The target was a LysR family transcriptional regulator from Gammaproteobacteria, and the binder was a minibinder of 76 residues.

Target sequence: MKLNELLAFVTVVETGNITLAAERLNRVQSSISHRIRSLESSLDATLLDRKNDGCIPTEQGKILYEYALKMLNLADDCKHNITFQKDAD

Starting binder, which served as the first reference: SSSSSLFSALFSAASRAVRSASKSEKDDDDKKEVKKIVEDEMEVLALMALLEDESGNPEIDEAMSSAVKALIKLAA

Modelled complex:
């Protein structure tokens, strides 16, 4: 699994749907959907329940969300200190 | 730049620790210890993944997947 797949997952959980997550990440919806499928394949897990107009995390998804936040926050902190190419987030 | 052998060793240690905890069915203190070991290794792997290019390193990616799978299994 990759860090950008974790970011896509976290953003879907926080916004409640893939369309809003795609807007927040400045990506097309199909890119977000593909990242989620790749993540689920990597973990051999179902992370999201897709219902009517939203996405809700499964039990495995709730567990992953907590760890994904830790990994992304740690990576973001290091990114600011190691690579200044992006200036900031 | 990449230290793939070190990540393979960290992954193997994490996987063995998880299997050992499940097999023994020890108390919550033993599970907390294994969980912390895997969490620490997950954090190191995330940092190493950040240092790789967008294409990434397949060994780091696989090791991260295995660490996260172990953490989900422990929490279940």
């Amino acid at each position: 699994m990759k860090l950008n797949e974790l970011l896509a997952f976290v953003t879907v959980v926080e916004t409640g749907n893939i369309t809003l997550a795609a807007e927040r990440l400045n990506r097309v919806q199909s890119s977000i959907s593909h990242r989620i499928r790749s993540l689920e394949s990597s973990l051999d897990a179902t992370l999201l329940d897709r219902k009517n107009d939203g996405c809700i995390p499964t039990e495995q998804g709730k567990i992953l969300y907590e760890y994904a936040l830790k990994m992304l926050n740690l990576a973001d902190d290091c990114k600011h200190n190691i690579t200044f190419q992006k200036d900031a987030d | 730049s990449s230290s793939s052998s070190l990540f393979s060793a960290l992954f193997s240690a994490a996987s063995r620790a998880v299997r050992s905890a499940s097999k023994s069915e020890k108390d919550d203190d033993d599970k907390k210890e294994v969980k912390k070991i895997v969490e620490d290794e997950m954090e190191v792997l995330a940092l190493m993944a950040l240092l790789e290019d967008e294409s990434g390193n397949p060994e780091i990616d696989e090791a991260m997947s295995s660490a996260v799978k172990a953490l989900i299994k422990l929490a279940a």

All structures and binding effects described here were computed with a model that scores the interface, and none was measured. Each variant was built from the reference, the best design up to that point, and replaced it only if predicted to bind better.

The first variant carried the mutation A to R at position 49 of the binder. A49 lay in the second helix, where its small side chain made only marginal contact with L3 of the target. The variant was a poorer predicted binder than the reference, which was kept. In the model, R49 sat near the target's K2, and the neighboring binder residue A46 lost its contact with M71. Repulsion between two positive charges is a likely reason for the predicted loss.

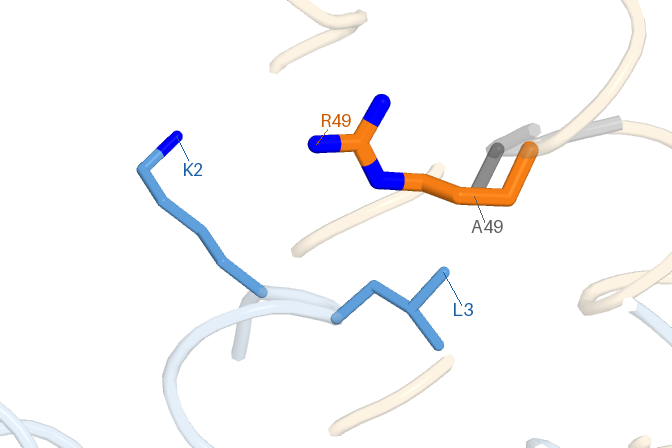
Close-up of A to R at position 49, with the old side chain in gray, the new one in orange and the target's K2 and L3 in blue. Throughout, dashed lines are the polar contacts of just the one model drawn; the text counts only contacts that most of the models share.

The next variant combined two mutations in the same helix, M to P at position 42 and L to R at position 50. M42 had rested against Y67 and M71 of the target, and L50 against A75, C78 and the K79 side chain. The pair scored far below the reference and was dropped. The model could not place the variant reliably on the target, so there were no new contacts to interpret. Proline disrupts helices and arginine puts a charge where a greasy side chain had been; either could have contributed, and the variant does not separate them.

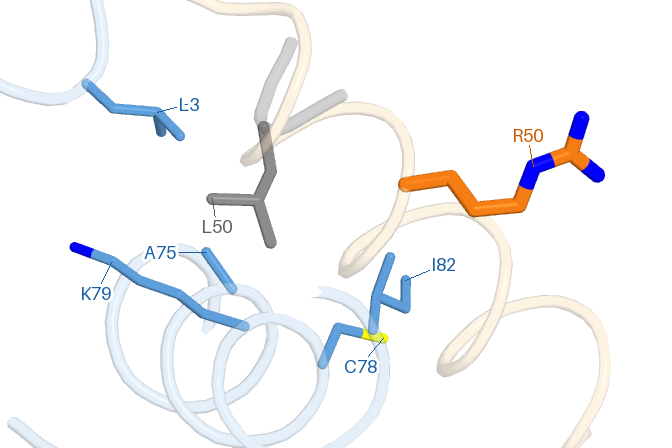
Close-up of L to R at position 50, with the variant laid onto the earlier design's pose and the target's L3, A75, C78, K79 and I82 drawn.

In the third helix, L71 lay against the ring of the target's Y67. The mutation L to P at position 71 was tried alone. A large predicted loss followed, and the reference stayed as it was. Once again no dependable pose emerged. Because proline fits poorly within a helix, the mutation probably disturbed the helix itself as well as removing one leucine contact.

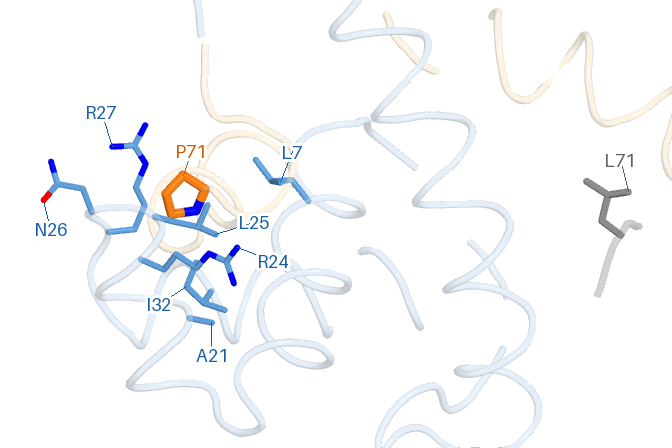
Close-up of L to P at position 71, with the variant laid onto the earlier design's pose and the target's L7, A21, R24, L25, N26, R27 and I32 drawn.

Two residues that met Y67 were then changed together: E to D at position 39 and L to A at position 71. E39, in the second helix, both hydrogen-bonded to Y67 and lay against it, while L71 approached the same tyrosine from the third helix. This variant was predicted to bind worse than the reference and was not carried forward. D39 kept the hydrogen bond but not the close packing, and A71 still touched Y67. The binder's M64 gained contact with the target's L3, evidently without compensating. Both new side chains were shorter, which may have thinned the cover over Y67, though the share of each mutation is unknown.

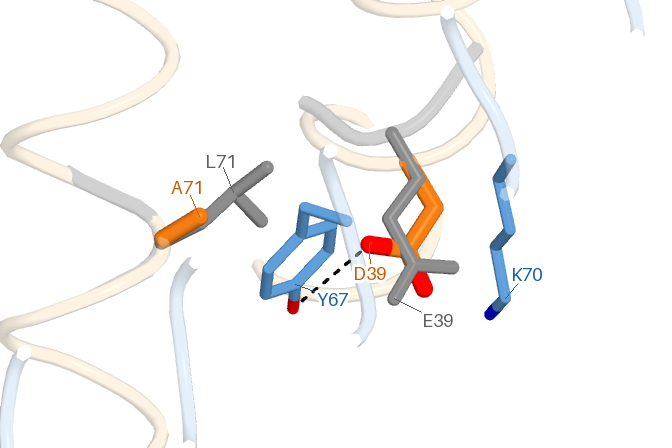
Close-up of E to D at position 39 and L to A at position 71, with the target's Y67 and K70 drawn.

Position 39 was changed again, this time E to M, along with A to F at position 75. E39 still supplied its hydrogen bond and packing to Y67; A75, near the end of the third helix, touched the target's I63. The variant scored far below the reference, which remained in place. No trustworthy placement was obtained. Methionine cannot replace the hydrogen bond of glutamate's charged group, and phenylalanine is much bulkier than alanine, but the result does not show which change mattered more.

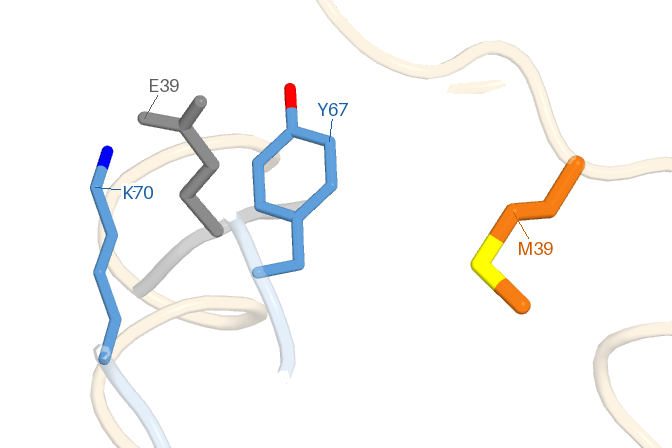
Close-up of E to M at position 39, with the variant laid onto the earlier design's pose and the target's Y67 and K70 drawn.

At the binder's last residue, A to V at position 76 tested a slightly larger greasy side chain. A76 sat in a loop and only grazed I63 of the target. Predicted affinity was essentially unchanged, so the reference was retained. V76 made no lasting contact with the target, which is consistent with the neutral result: little was touched before, and little afterward.

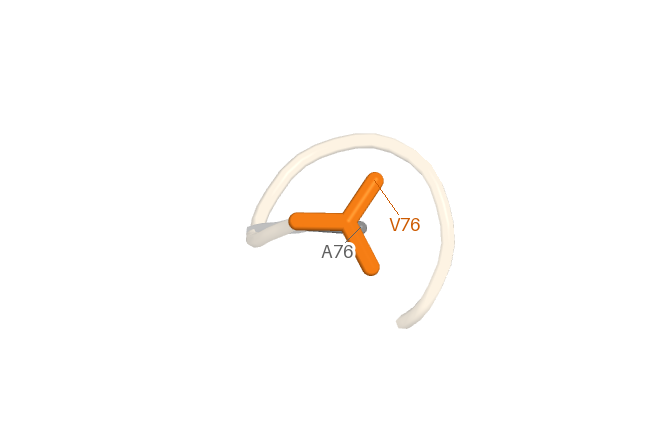
Close-up of A to V at position 76, where no target residue is close enough to be drawn.

The following variant reversed a charge, K to E at position 35. K35, early in the second helix, had only a slight contact with the target's Y67. The mutation was expected to reduce affinity, and the reference did not change. E35 lost that slight contact; elsewhere, M64 of the binder reached L3 while S65 came away from S42. These shifts were small and pointed in both directions, so the contacts do not fully explain the loss.

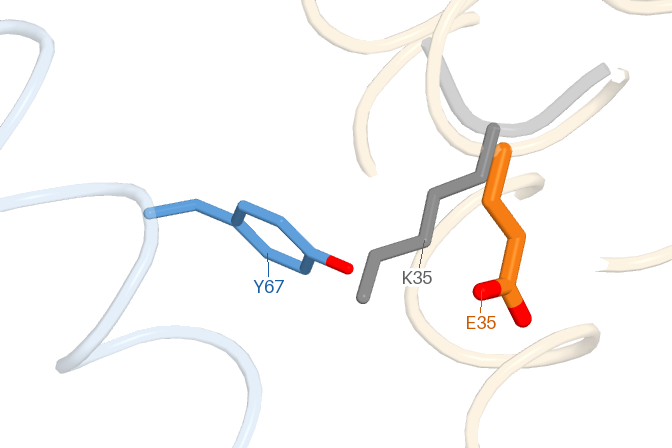
Close-up of K to E at position 35, with the target's Y67 drawn.

The same position was then given an uncharged side chain, K to V at position 35, replacing the lysine that skimmed Y67. This variant scored level with the reference, and the lysine was kept. V35 had the same faint contact with Y67. Taken with the previous variant, this suggests that a positive charge was not needed here, whereas a negative one was unfavorable.

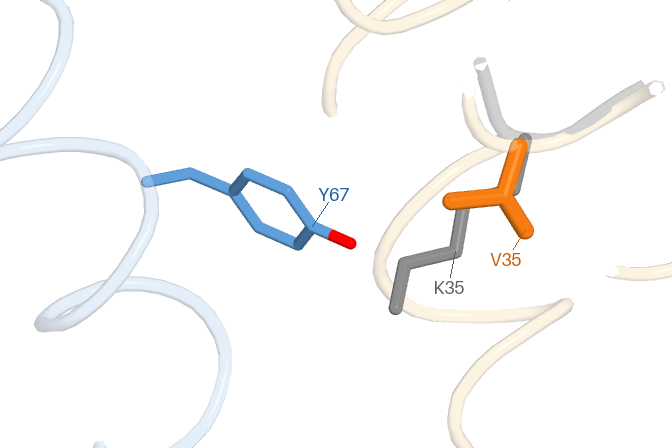
Close-up of K to V at position 35, with the target's Y67 drawn.

Two greasy contact residues were altered next, L to P at position 47 and I to V at position 72. L47, in the second helix, lay against L74 and C78 of the target; I72, in the third, covered Q60 and I63. The variant was predicted to bind far worse and was set aside. The model gave no firm pose for it. Valine is a modest change from isoleucine, while proline is a severe one within a helix, so L47P is the likelier cause, although the two were not tested apart.

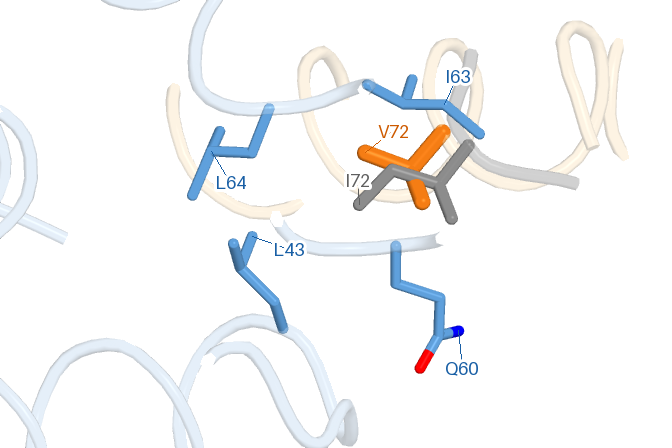
Close-up of I to V at position 72, with the target's L43, Q60, I63 and L64 drawn.

Attention then moved to position 46 in the second helix, with the mutation A to V. A46 faced the target and touched M71 alone. The variant scored above the reference and became the new reference, so V46 was present in everything that followed. V46 kept the contact with M71 and added L3, L74 and A75. The larger nonpolar side chain probably filled space that alanine had left among these greasy target residues.

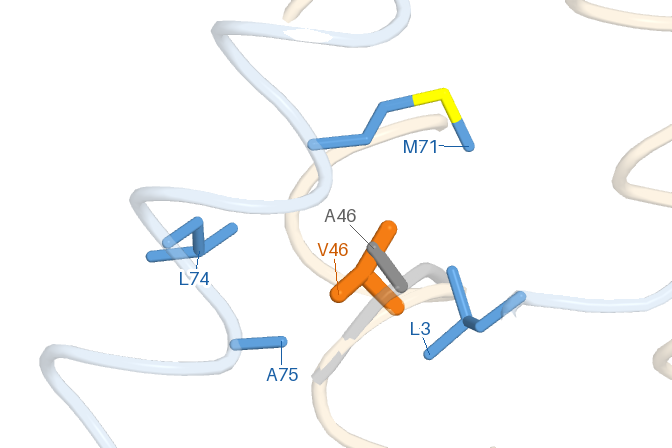
Close-up of A to V at position 46, with the target's L3, M71, L74 and A75 drawn.

On this new background, A to G at position 49 was paired with L to V at position 71. A49 no longer had a steady contact with the target, while L71 still lay against Y67. The pair was a poorer predicted binder, and the reference holding V46 was kept. G49 touched nothing, V71 stayed on Y67, M64 gained M71, and V46 lost its contact with L3. Glycine makes a helix more flexible and valine is smaller than leucine; either might have contributed, but their effects cannot be told apart.

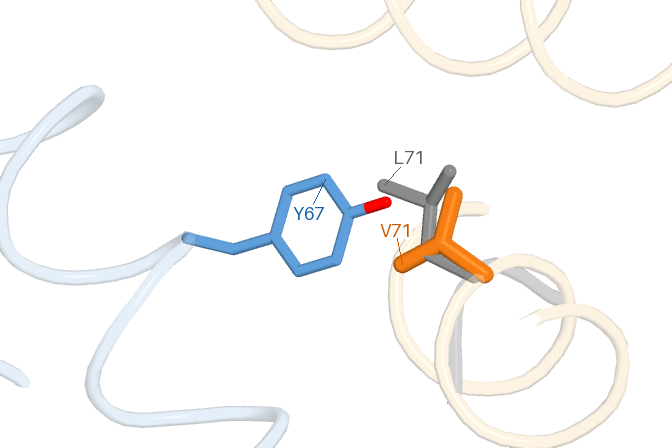
Close-up of L to V at position 71, with the target's Y67 drawn.

The next pair was E to K at position 33 and A to N at position 75. E33, near the start of the second helix, had no steady contact with the target, and A75 rested on I63. The variant showed a predicted gain and replaced the reference, carrying both mutations forward. K33 still touched nothing on the target. N75 kept its contact with I63 and formed a hydrogen bond to Y67. That added bond makes N75 the more plausible source of the gain, but a contribution from K33 cannot be excluded.

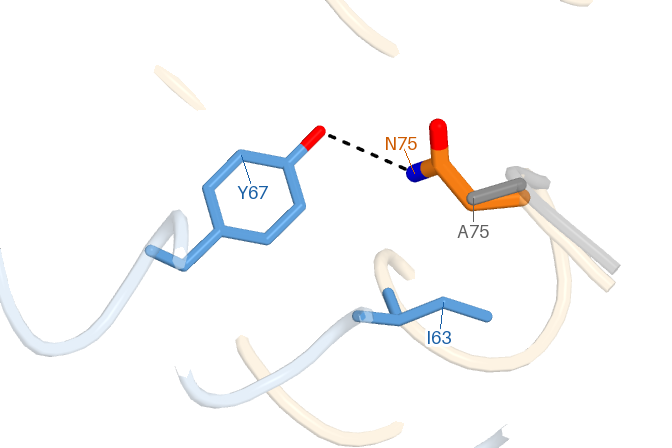
Close-up of A to N at position 75, with the target's I63 and Y67 drawn.

Position 39 was revisited with a single mutation, E to R, which exchanged a negative charge for a positive one. E39 was still hydrogen-bonded to Y67 and packed against it. The variant was expected to bind less tightly than the reference, and E39 was retained. R39 stayed against Y67 but lost the hydrogen bond and lay near the target's K70, while M42 of the binder lost its own contact with Y67. The missing bond and the repulsion between like charges together offer a reasonable explanation.

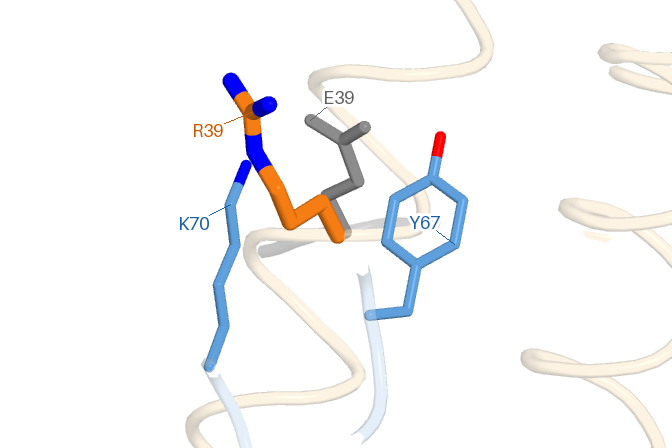
Close-up of E to R at position 39, with the target's Y67 and K70 drawn.

D to W at position 61 tested a large aromatic side chain at the start of the third helix. D61 formed a salt bridge with the target's K2, while its backbone hydrogen-bonded to the backbone of M1, which it also touched. A predicted loss resulted, and the reference was left intact. W61 lay against K2 and L3, but the salt bridge and the backbone bond were gone, and V46 no longer reached L3. Tryptophan has no negative charge to pair with lysine, and its extra surface apparently did not make up for that.

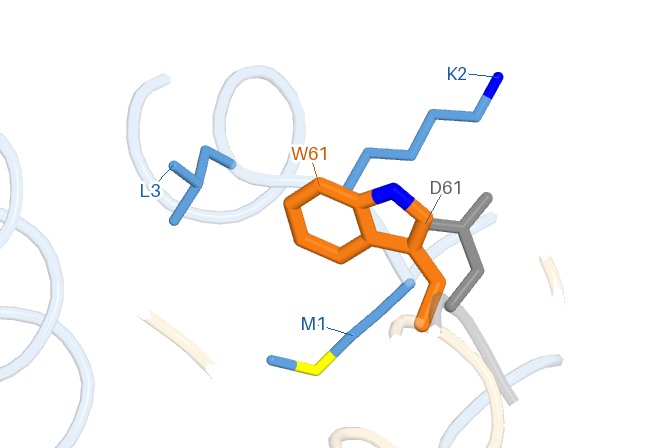
Close-up of D to W at position 61, with the target's M1, K2 and L3 drawn.

L to P at position 71 was then repeated on the improved background, where L71 still covered Y67. The predicted loss was again large, and the reference did not change. As before, the model found no reliable pose. The mutations gained since the first attempt had not made proline tolerable in this helix.

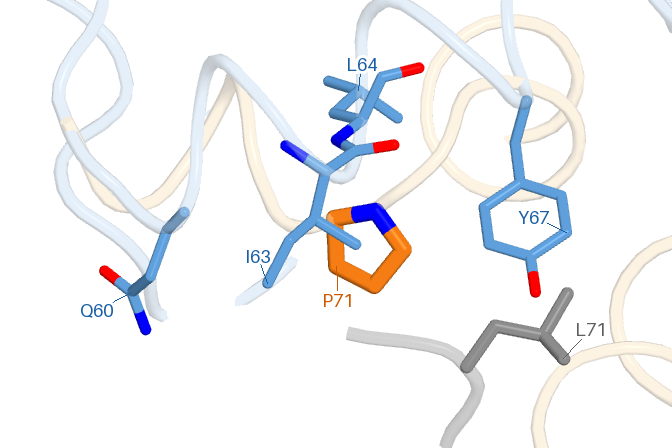
Close-up of L to P at position 71, with the variant laid onto the earlier design's pose and the target's Q60, I63, L64 and Y67 drawn.

The binder's final residue was changed once more, A to Q at position 76. A76 still made only a glancing contact with I63. This variant was predicted to bind better than the reference and took its place. Q76 lightly touched both Q60 and I63. A longer, polar side chain may suit this edge of the interface, but contacts this weak explain the gain only in part.

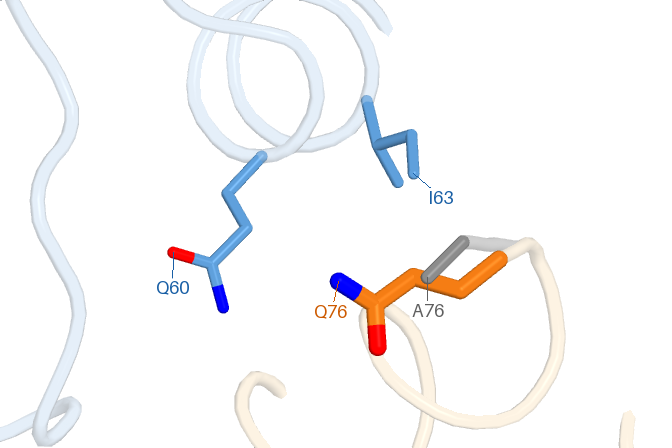
Close-up of A to Q at position 76, with the target's Q60 and I63 drawn.

The best design overall therefore carried E33K, A46V, A75N and A76Q. It scored far above the starting binder, with a confidently predicted interface.

Final binder sequence: SSSSSLFSALFSAASRAVRSASKSEKDDDDKKKVKKIVEDEMEVLVLMALLEDESGNPEIDEAMSSAVKALIKLNQ

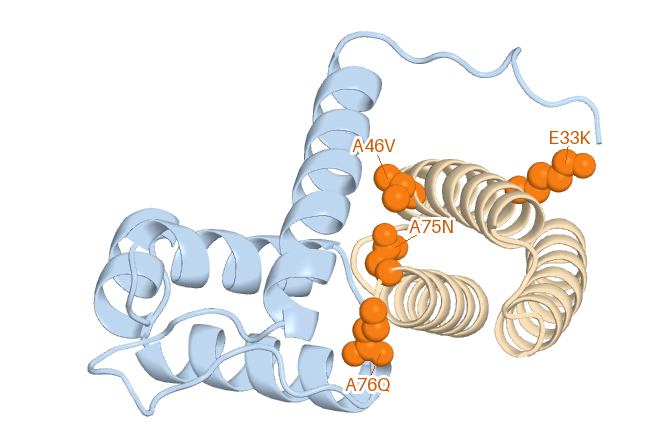
The whole final complex, with the target in pale blue, the binder in pale orange and the side chains that differ from the starting design shown as orange spheres.

For this target, the predictions favored two binder helices presenting nonpolar side chains, with a few well-placed polar groups around them. In the second helix, M42, V46, L47 and L50 covered the greasy surface formed by the target's L3, M71, L74, A75 and C78. Valine was preferred to alanine at position 46. In the third helix, L71 and I72 covered Y67, Q60 and I63. Smaller residues at position 71 appeared only in weaker pairs, so the preference for leucine there is likely but not isolated. Proline at position 71 was strongly disfavored on its own, twice, and the pairs containing proline at 42 or 47 fared just as badly.

Y67 of the target appeared to want a hydrogen-bonding partner as well as nonpolar cover. Glutamate at position 39 did both, and none of its replacements scored as well, though only arginine was tested alone. Asparagine at position 75 added a second hydrogen bond, with its benefit still tied to E33K. At the target's first residues, aspartate at position 61 suited K2, and tryptophan did not replace it. Positive charge was best kept away from K2 and K70, as the arginines at positions 49 and 39 suggested. At the margins, position 35 tolerated lysine or valine but not glutamate, and position 76 favored glutamine over alanine or valine.